Shaping a minibinder for a Vibrio NUDIX protein

A loop tyrosine on the target, a NUDIX domain-containing protein from Vibrio, lies against the helix of a 68-residue minibinder and meets five of its residues. All structures described here are computed rather than measured, as is each verdict on whether binding rises, falls or holds.

Target sequence: MKEKFCKDCGHLLTERDCTNEGIVPFCNHCNQYRFPAFSIAISSIILNPEQTKIVLIQQYGRKDNILVAGYVAQGDNLESTLIREIQEELGLSVQSYRFMSSEYHKGSNTLMCNYLCTVNSENLSGTNHEIDHAAWFTFAEAVRDVKRDSLAQTFLHRAIDSLK

Starting binder: GRTIYVEVRIRYENDDGKTKFLFLNIAADDDDEVTLPSLEEEAEHEARKMLRGRARFEEIELEIHLEN

Modelled complex:
Amino acid sequence: MKEKFCKDCGHLLTERDCTNEGIVPFCNHCNQYRFPAFSIAISSIILNPEQTKIVLIQQYGRKDNILVAGYVAQGDNLESTLIREIQEELGLSVQSYRFMSSEYHKGSNTLMCNYLCTVNSENLSGTNHEIDHAAWFTFAEAVRDVKRDSLAQTFLHRAIDSLK
Amino acid sequence: GRTIYVEVRIRYENDDGKTKFLFLNIAADDDDEVTLPSLEEEAEHEARKMLRGRARFEEIELEIHLEN
């Protein structure tokens, strides 16, 4: 839609012409342009050590099966975020990882950075309170049972094809 | 299915004690599994993760606006 509110004062933004940039959100309270920004997140397909199964999780009281994902905080990089999210949420150590693709998701205004990784163990007992459910799925089960019509489903198909 | 776009406004205090705002957009499918409490839980959780290490997390104000 548009940038609605000033990040510094919280007031509604207007629009104002900015030379060579066109119409840009503007805060009349701060008297400053607020150039559009976007979020960056990682999304991960997590393989067991044998690379035969994928973790899917459920969060927030929802029963949809999804991938482990997380926003990249300012000052972090993609890889440290990937490793930290998996360790914090599942209690697992990333042994190897590979960048697969990035996709801009307009609805969430987020650049999704897709990783394929392998962890050290199938033991999900270290899953933290943020995760309602976590389980290992075979490739066929993961394709069948991941949230339908999602970016995760598309990424899952691509990643599985790359392992053949 | 129809997509619901939720705009999230989070008010927080940075390391300098100044009030700042973080804005998130959450896109969700319009189905029975997506409830307002579940969107609020997601927004709070993700905001706290984004802000850690740069802000004092003791004061986060969460406001959610539904567009659909």

That tyrosine is Y60. The binder's helix also reaches target R62, Y71 and several glutamates, while its second strand runs along target residues F5 to G10. The starting design is the first lead, and each variant is built on the current lead and compared with it.

The first variant combines Y5Q and S38W. Binder Y5, on the first strand, rests against target G107, while S38, in the helix, touches target Y60 and hydrogen-bonds to R62. The pair is predicted to make the binder less potent than the current lead. No reliable bound arrangement emerges. Tryptophan may be too bulky for the serine's place, but the two effects cannot be separated.

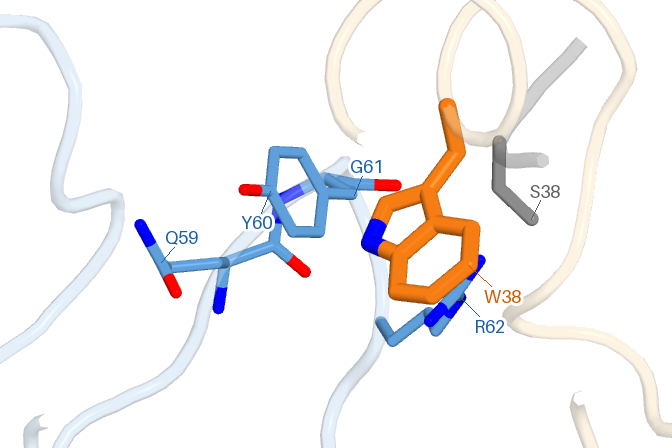
S38W is overlaid on the earlier pose near target Y60 and R62, with the old side chain gray, the new one orange and target residues blue. Each close-up shows one of several predicted models, with close polar atoms joined by dashes; a bond that most other predictions lack is treated as absent in the text.

K49I and E67L replace a helix lysine that forms salt bridges with target E85 and E89, and a third-strand glutamate with no steady partner. According to the structural model, binding decreases. The binder's placement becomes uncertain. Losing the charge pairs is a plausible cause, although K49I is not tested alone.

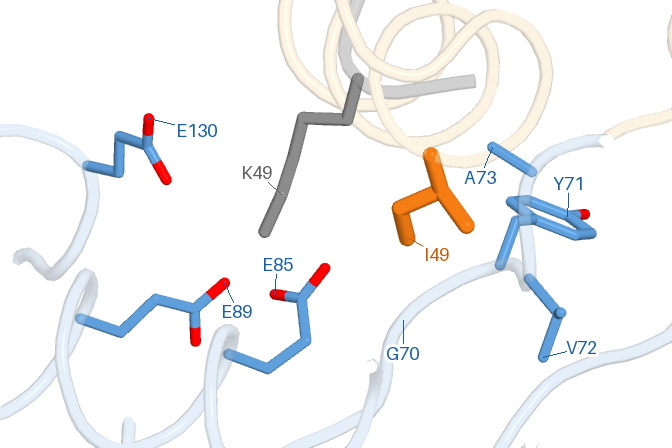
K49I is overlaid on the earlier pose near target Y71, E85 and E89.

E42W replaces a helix glutamate that lies against target Y60 and pairs with target R62. This variant is predicted to underperform the current lead. It has no dependable docked position, which suggests that a large aromatic surface is a poor exchange for a carboxylate beside the arginine.

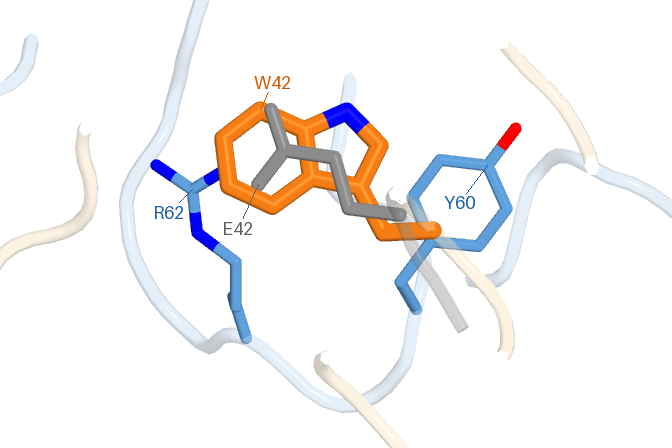
E42W is shown with target Y60 and R62.

E42D shortens the same glutamate, while R54Q replaces a loop arginine resting on target Q74. The expected hold on the target is looser. Again the model cannot place the binder with confidence. Aspartate keeps the charge but may lack the reach, though R54Q could equally be responsible.

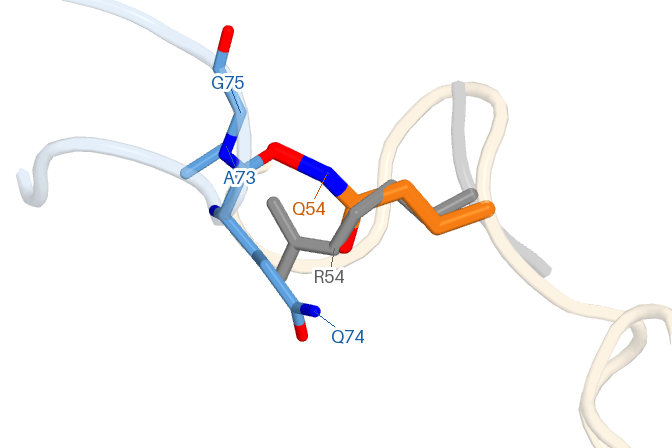
R54Q is shown with target A73, Q74 and G75.

F23Y adds a hydroxyl to a second-strand ring that touches target F5 and K7. The binder is predicted to be about equally potent, and the current lead stays. The tyrosine keeps only the F5 contact, so touching K7 from this position seems to matter little.

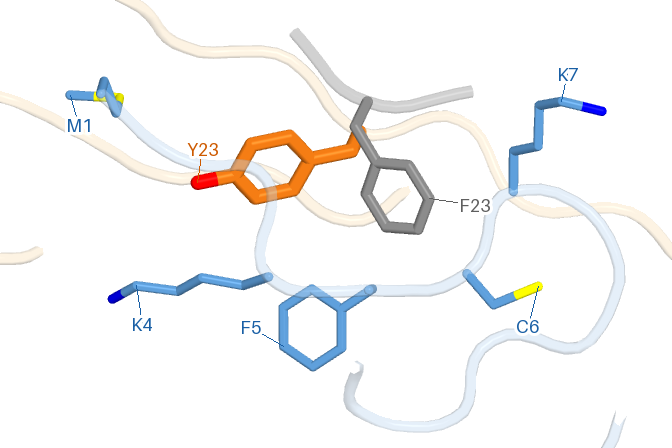
F23Y is shown with target K4, F5 and K7.

F23P replaces that same ring, and E41R reverses the charge of a helix residue lying against target Y60. In the structural model binding increases, and this variant becomes the current lead. Binder R41 still meets Y60, but adds salt bridges to target E130 and D132 and a hydrogen bond to the E130 backbone. Binder P23 only grazes target E3, and hydrogen bonds from binder S38 and H45 rearrange. A positive charge facing an acidic patch is an attractive explanation, but this pair alone cannot assign the credit.

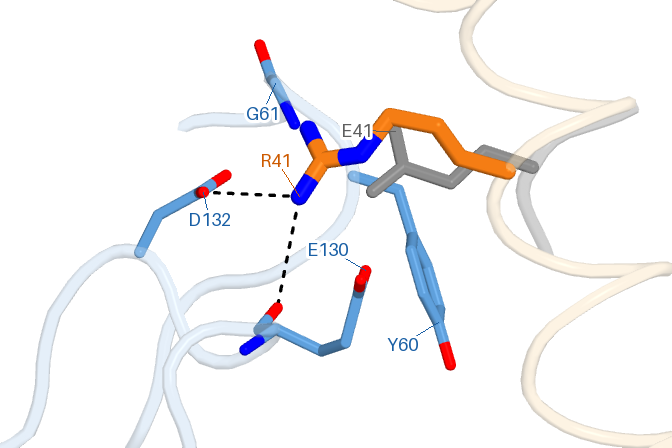
E41R is shown with target Y60, E130 and D132.

R52F replaces a loop arginine that pairs with target E85 and E88 while lying against the similarly charged target R84. The variant is predicted to fall behind the current lead. No clear complex is obtained. Any relief of repulsion is probably outweighed by the loss of the salt bridges.

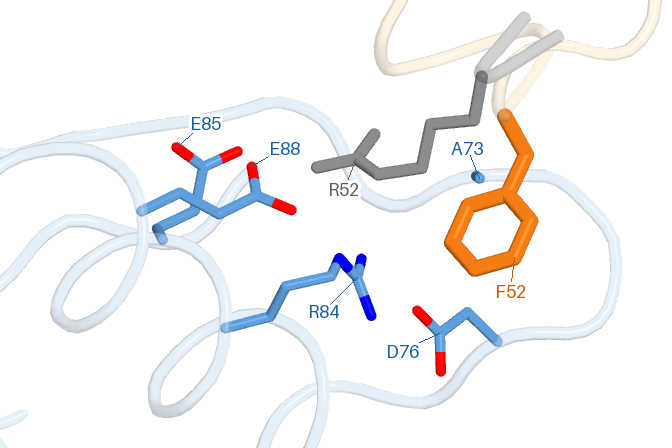
R52F is shown with target R84, E85 and E88.

E33R reverses the charge of a loop glutamate that touches target R62 and K63, hydrogen-bonds to the K63 backbone and sits near target D64. The computed hold is looser. The arginine merely brushes target G61. Although a positive charge might seem to suit D64, the glutamate's fit against the backbone appears to be worth more.

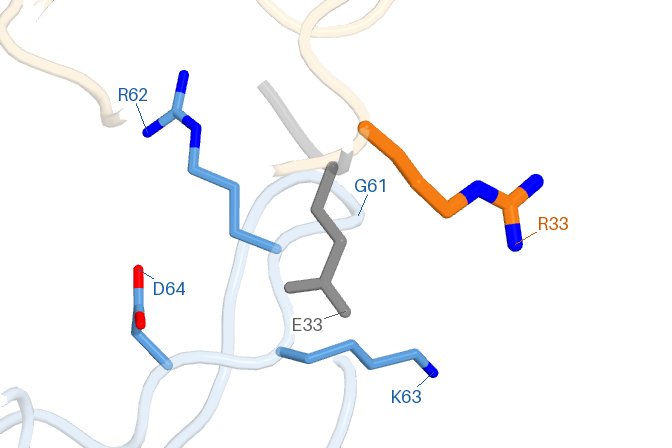
E33R is shown with target G61, R62, K63 and D64.

L39F enlarges a helix residue at the edge of contact with target R62. The substitution is expected to leave the binder less potent. Phenylalanine makes the same glancing contact, while binder D29 loses its salt bridge to target K147 and binder E33 loses its packing against R62. The cost may be indirect, since the local contact does not explain it.

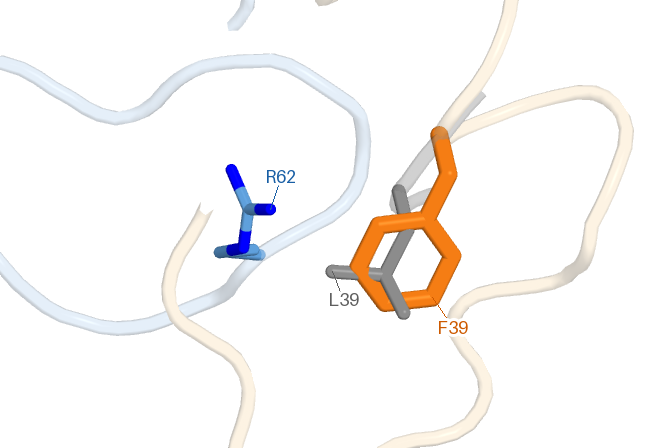
L39F is shown with target R62.

E46N replaces a helix glutamate that hydrogen-bonds to target Y60 and rests on target Y71. The model indicates increased binding, and the substitution joins the current lead. Asparagine keeps the Y71 contact without the hydrogen bond. Elsewhere, binder F21 and P23 settle against target F5, and F21 regains target K7. Removing a negative charge from a helix facing several target glutamates may help, as may the improved strand packing.

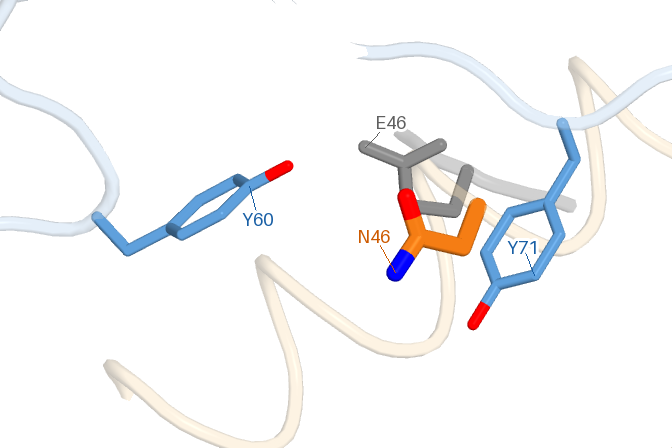
E46N is shown with target Y60 and Y71.

F21Y alters a second-strand ring that lies across target F5, K7, D8, C9 and G10, at a position whose backbone hydrogen-bonds to that of K7. It is predicted to outperform the current lead and is carried forward. Tyrosine keeps all these contacts, and the distant binder R54 gains packing and a hydrogen bond with target Q74. The hydroxyl has no evident partner, so the local contacts leave the gain unexplained.

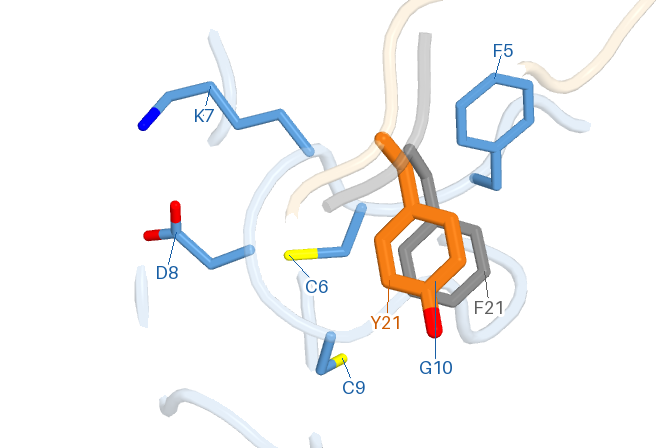
F21Y is shown with target residues F5 through G10.

E33D shortens the loop glutamate that touches target R62 and K63. The predicted hold is neither tighter nor looser, and the current lead keeps E33. Aspartate gives up packing on K63 but retains the R62 contact and the hydrogen bond to the K63 backbone. That bond, which arginine fails to make, may be the important feature.

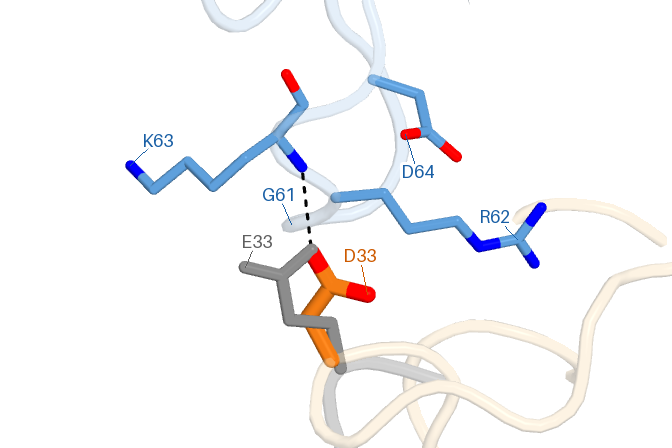
E33D is shown with target R62, K63 and D64.

The same E33D substitution is next paired with E40R, at a helix position with no lasting target contact. Predicted potency is about equal to that of the current lead, and neither is adopted. Binder D33 behaves as before and R40 finds no partner, suggesting that added positive charge does little without an acid in reach.

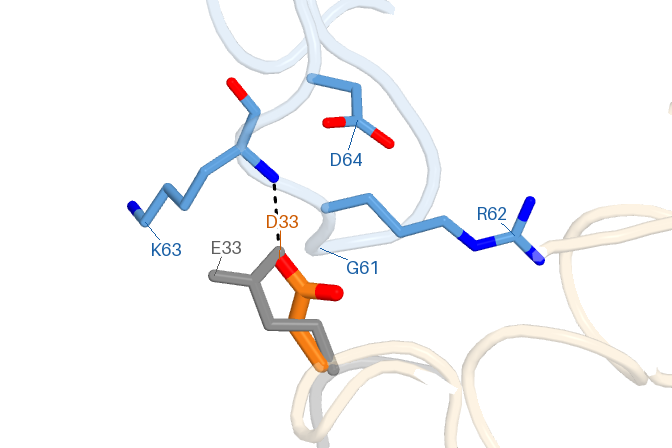
E33D, from the paired variant, is shown with target residues G61 through D64.

R48A removes a helix arginine that forms a salt bridge with target E130. According to the model, binding is essentially unaffected, and the current lead stands. Alanine makes no steady contact. The bridge may be dispensable because binder R41 and H45 also engage E130.

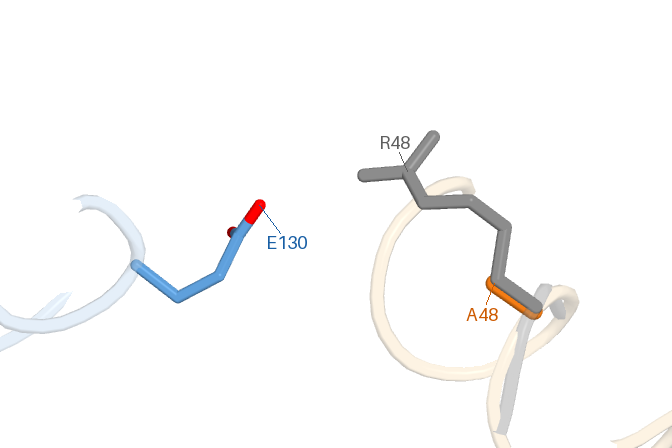
R48A is shown with target E130.

E42L puts a hydrophobic side chain in place of the glutamate that meets target Y60 and R62. This variant is predicted to fall far below the current lead. The model finds no trustworthy bound position. Together with the tryptophan and aspartate variants, this suggests that the site needs glutamate's charge, and perhaps its length as well.

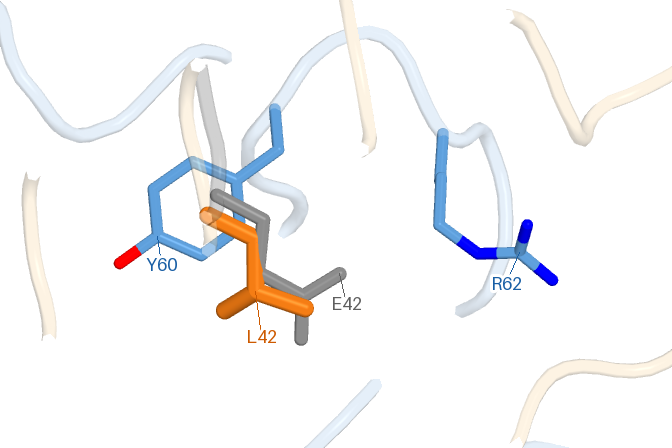
E42L is shown with target Y60 and R62.

K18V and Y21F both lie on the second strand. Binder K18 has no steady partner, while Y21 spans target F5 and K7 through G10. The modelled hold is looser. Phenylalanine keeps the local contacts, but binder R54 no longer rests on target Q74. This agrees with the earlier preference for tyrosine, though K18V may contribute.

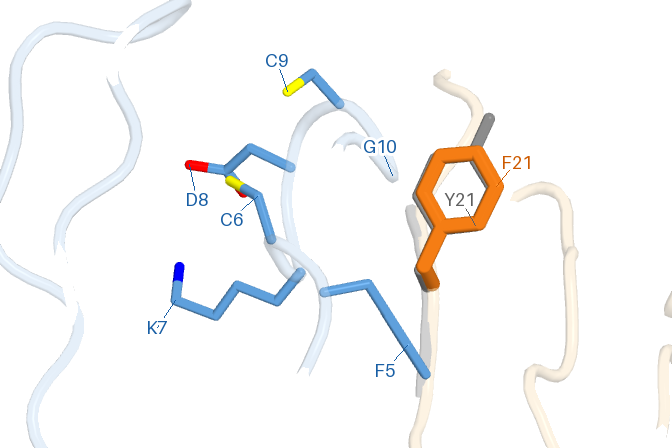
Y21F is shown with target residues F5 through G10.

P23A replaces the second-strand proline lying against target F5. The binder is predicted to become less potent. Alanine still touches F5, but binder L24 loses target Y71 and binder R41 loses its hydrogen bond to the target E130 backbone. Proline may therefore help by restraining the strand's shape, so it need not have been a mere bystander when it arrived with E41R.

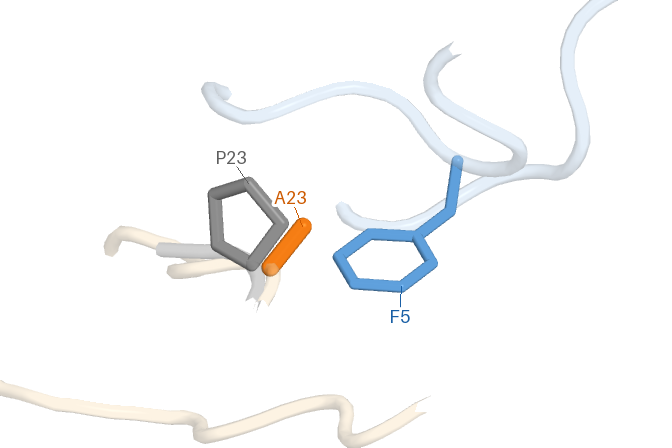
P23A is shown with target F5.

The best design overall carries F21Y, F23P, E41R and E46N. It is predicted to bind far better than the starting design, and its interface is modelled with confidence.

Final binder: GRTIYVEVRIRYENDDGKTKYLPLNIAADDDDEVTLPSLEREAEHNARKMLRGRARFEEIELEIHLEN

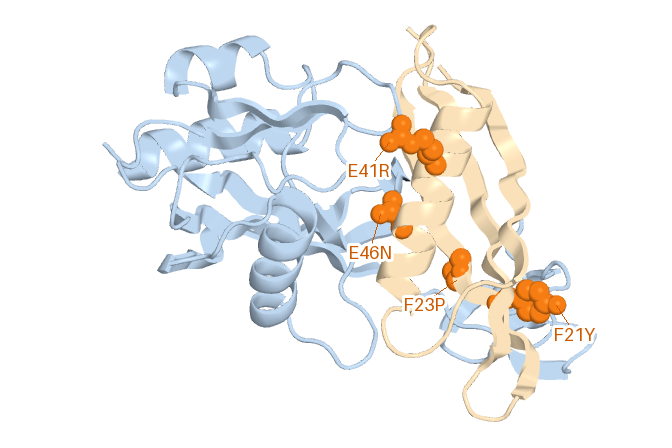
The final complex shows the target in pale blue and the binder in pale orange, with side chains that differ from the start as orange spheres.

For this target, the predictions favor a helix that surrounds Y60 and matches the nearby charges. On the binder, that means glutamate at 42 for target R62, arginine at 41 for target E130 and D132, and the polar S38 and H45 beside Y60. Neutral asparagine is preferred to glutamate at binder position 46, against target Y71, while positive side chains at 49 and 52 face target E85, E88 and E89.

Away from the helix, the predictions favor tyrosine at binder position 21 along the target's N-terminal loop, proline over alanine at 23, and either acidic residue at 33 to meet the target K63 backbone. Binder positions 40 and 48 appear tolerant. The changes to avoid are hydrophobic replacements for the charges at 42, 52 and probably 49, arginine at 33, and extra bulk at 39 and possibly 38.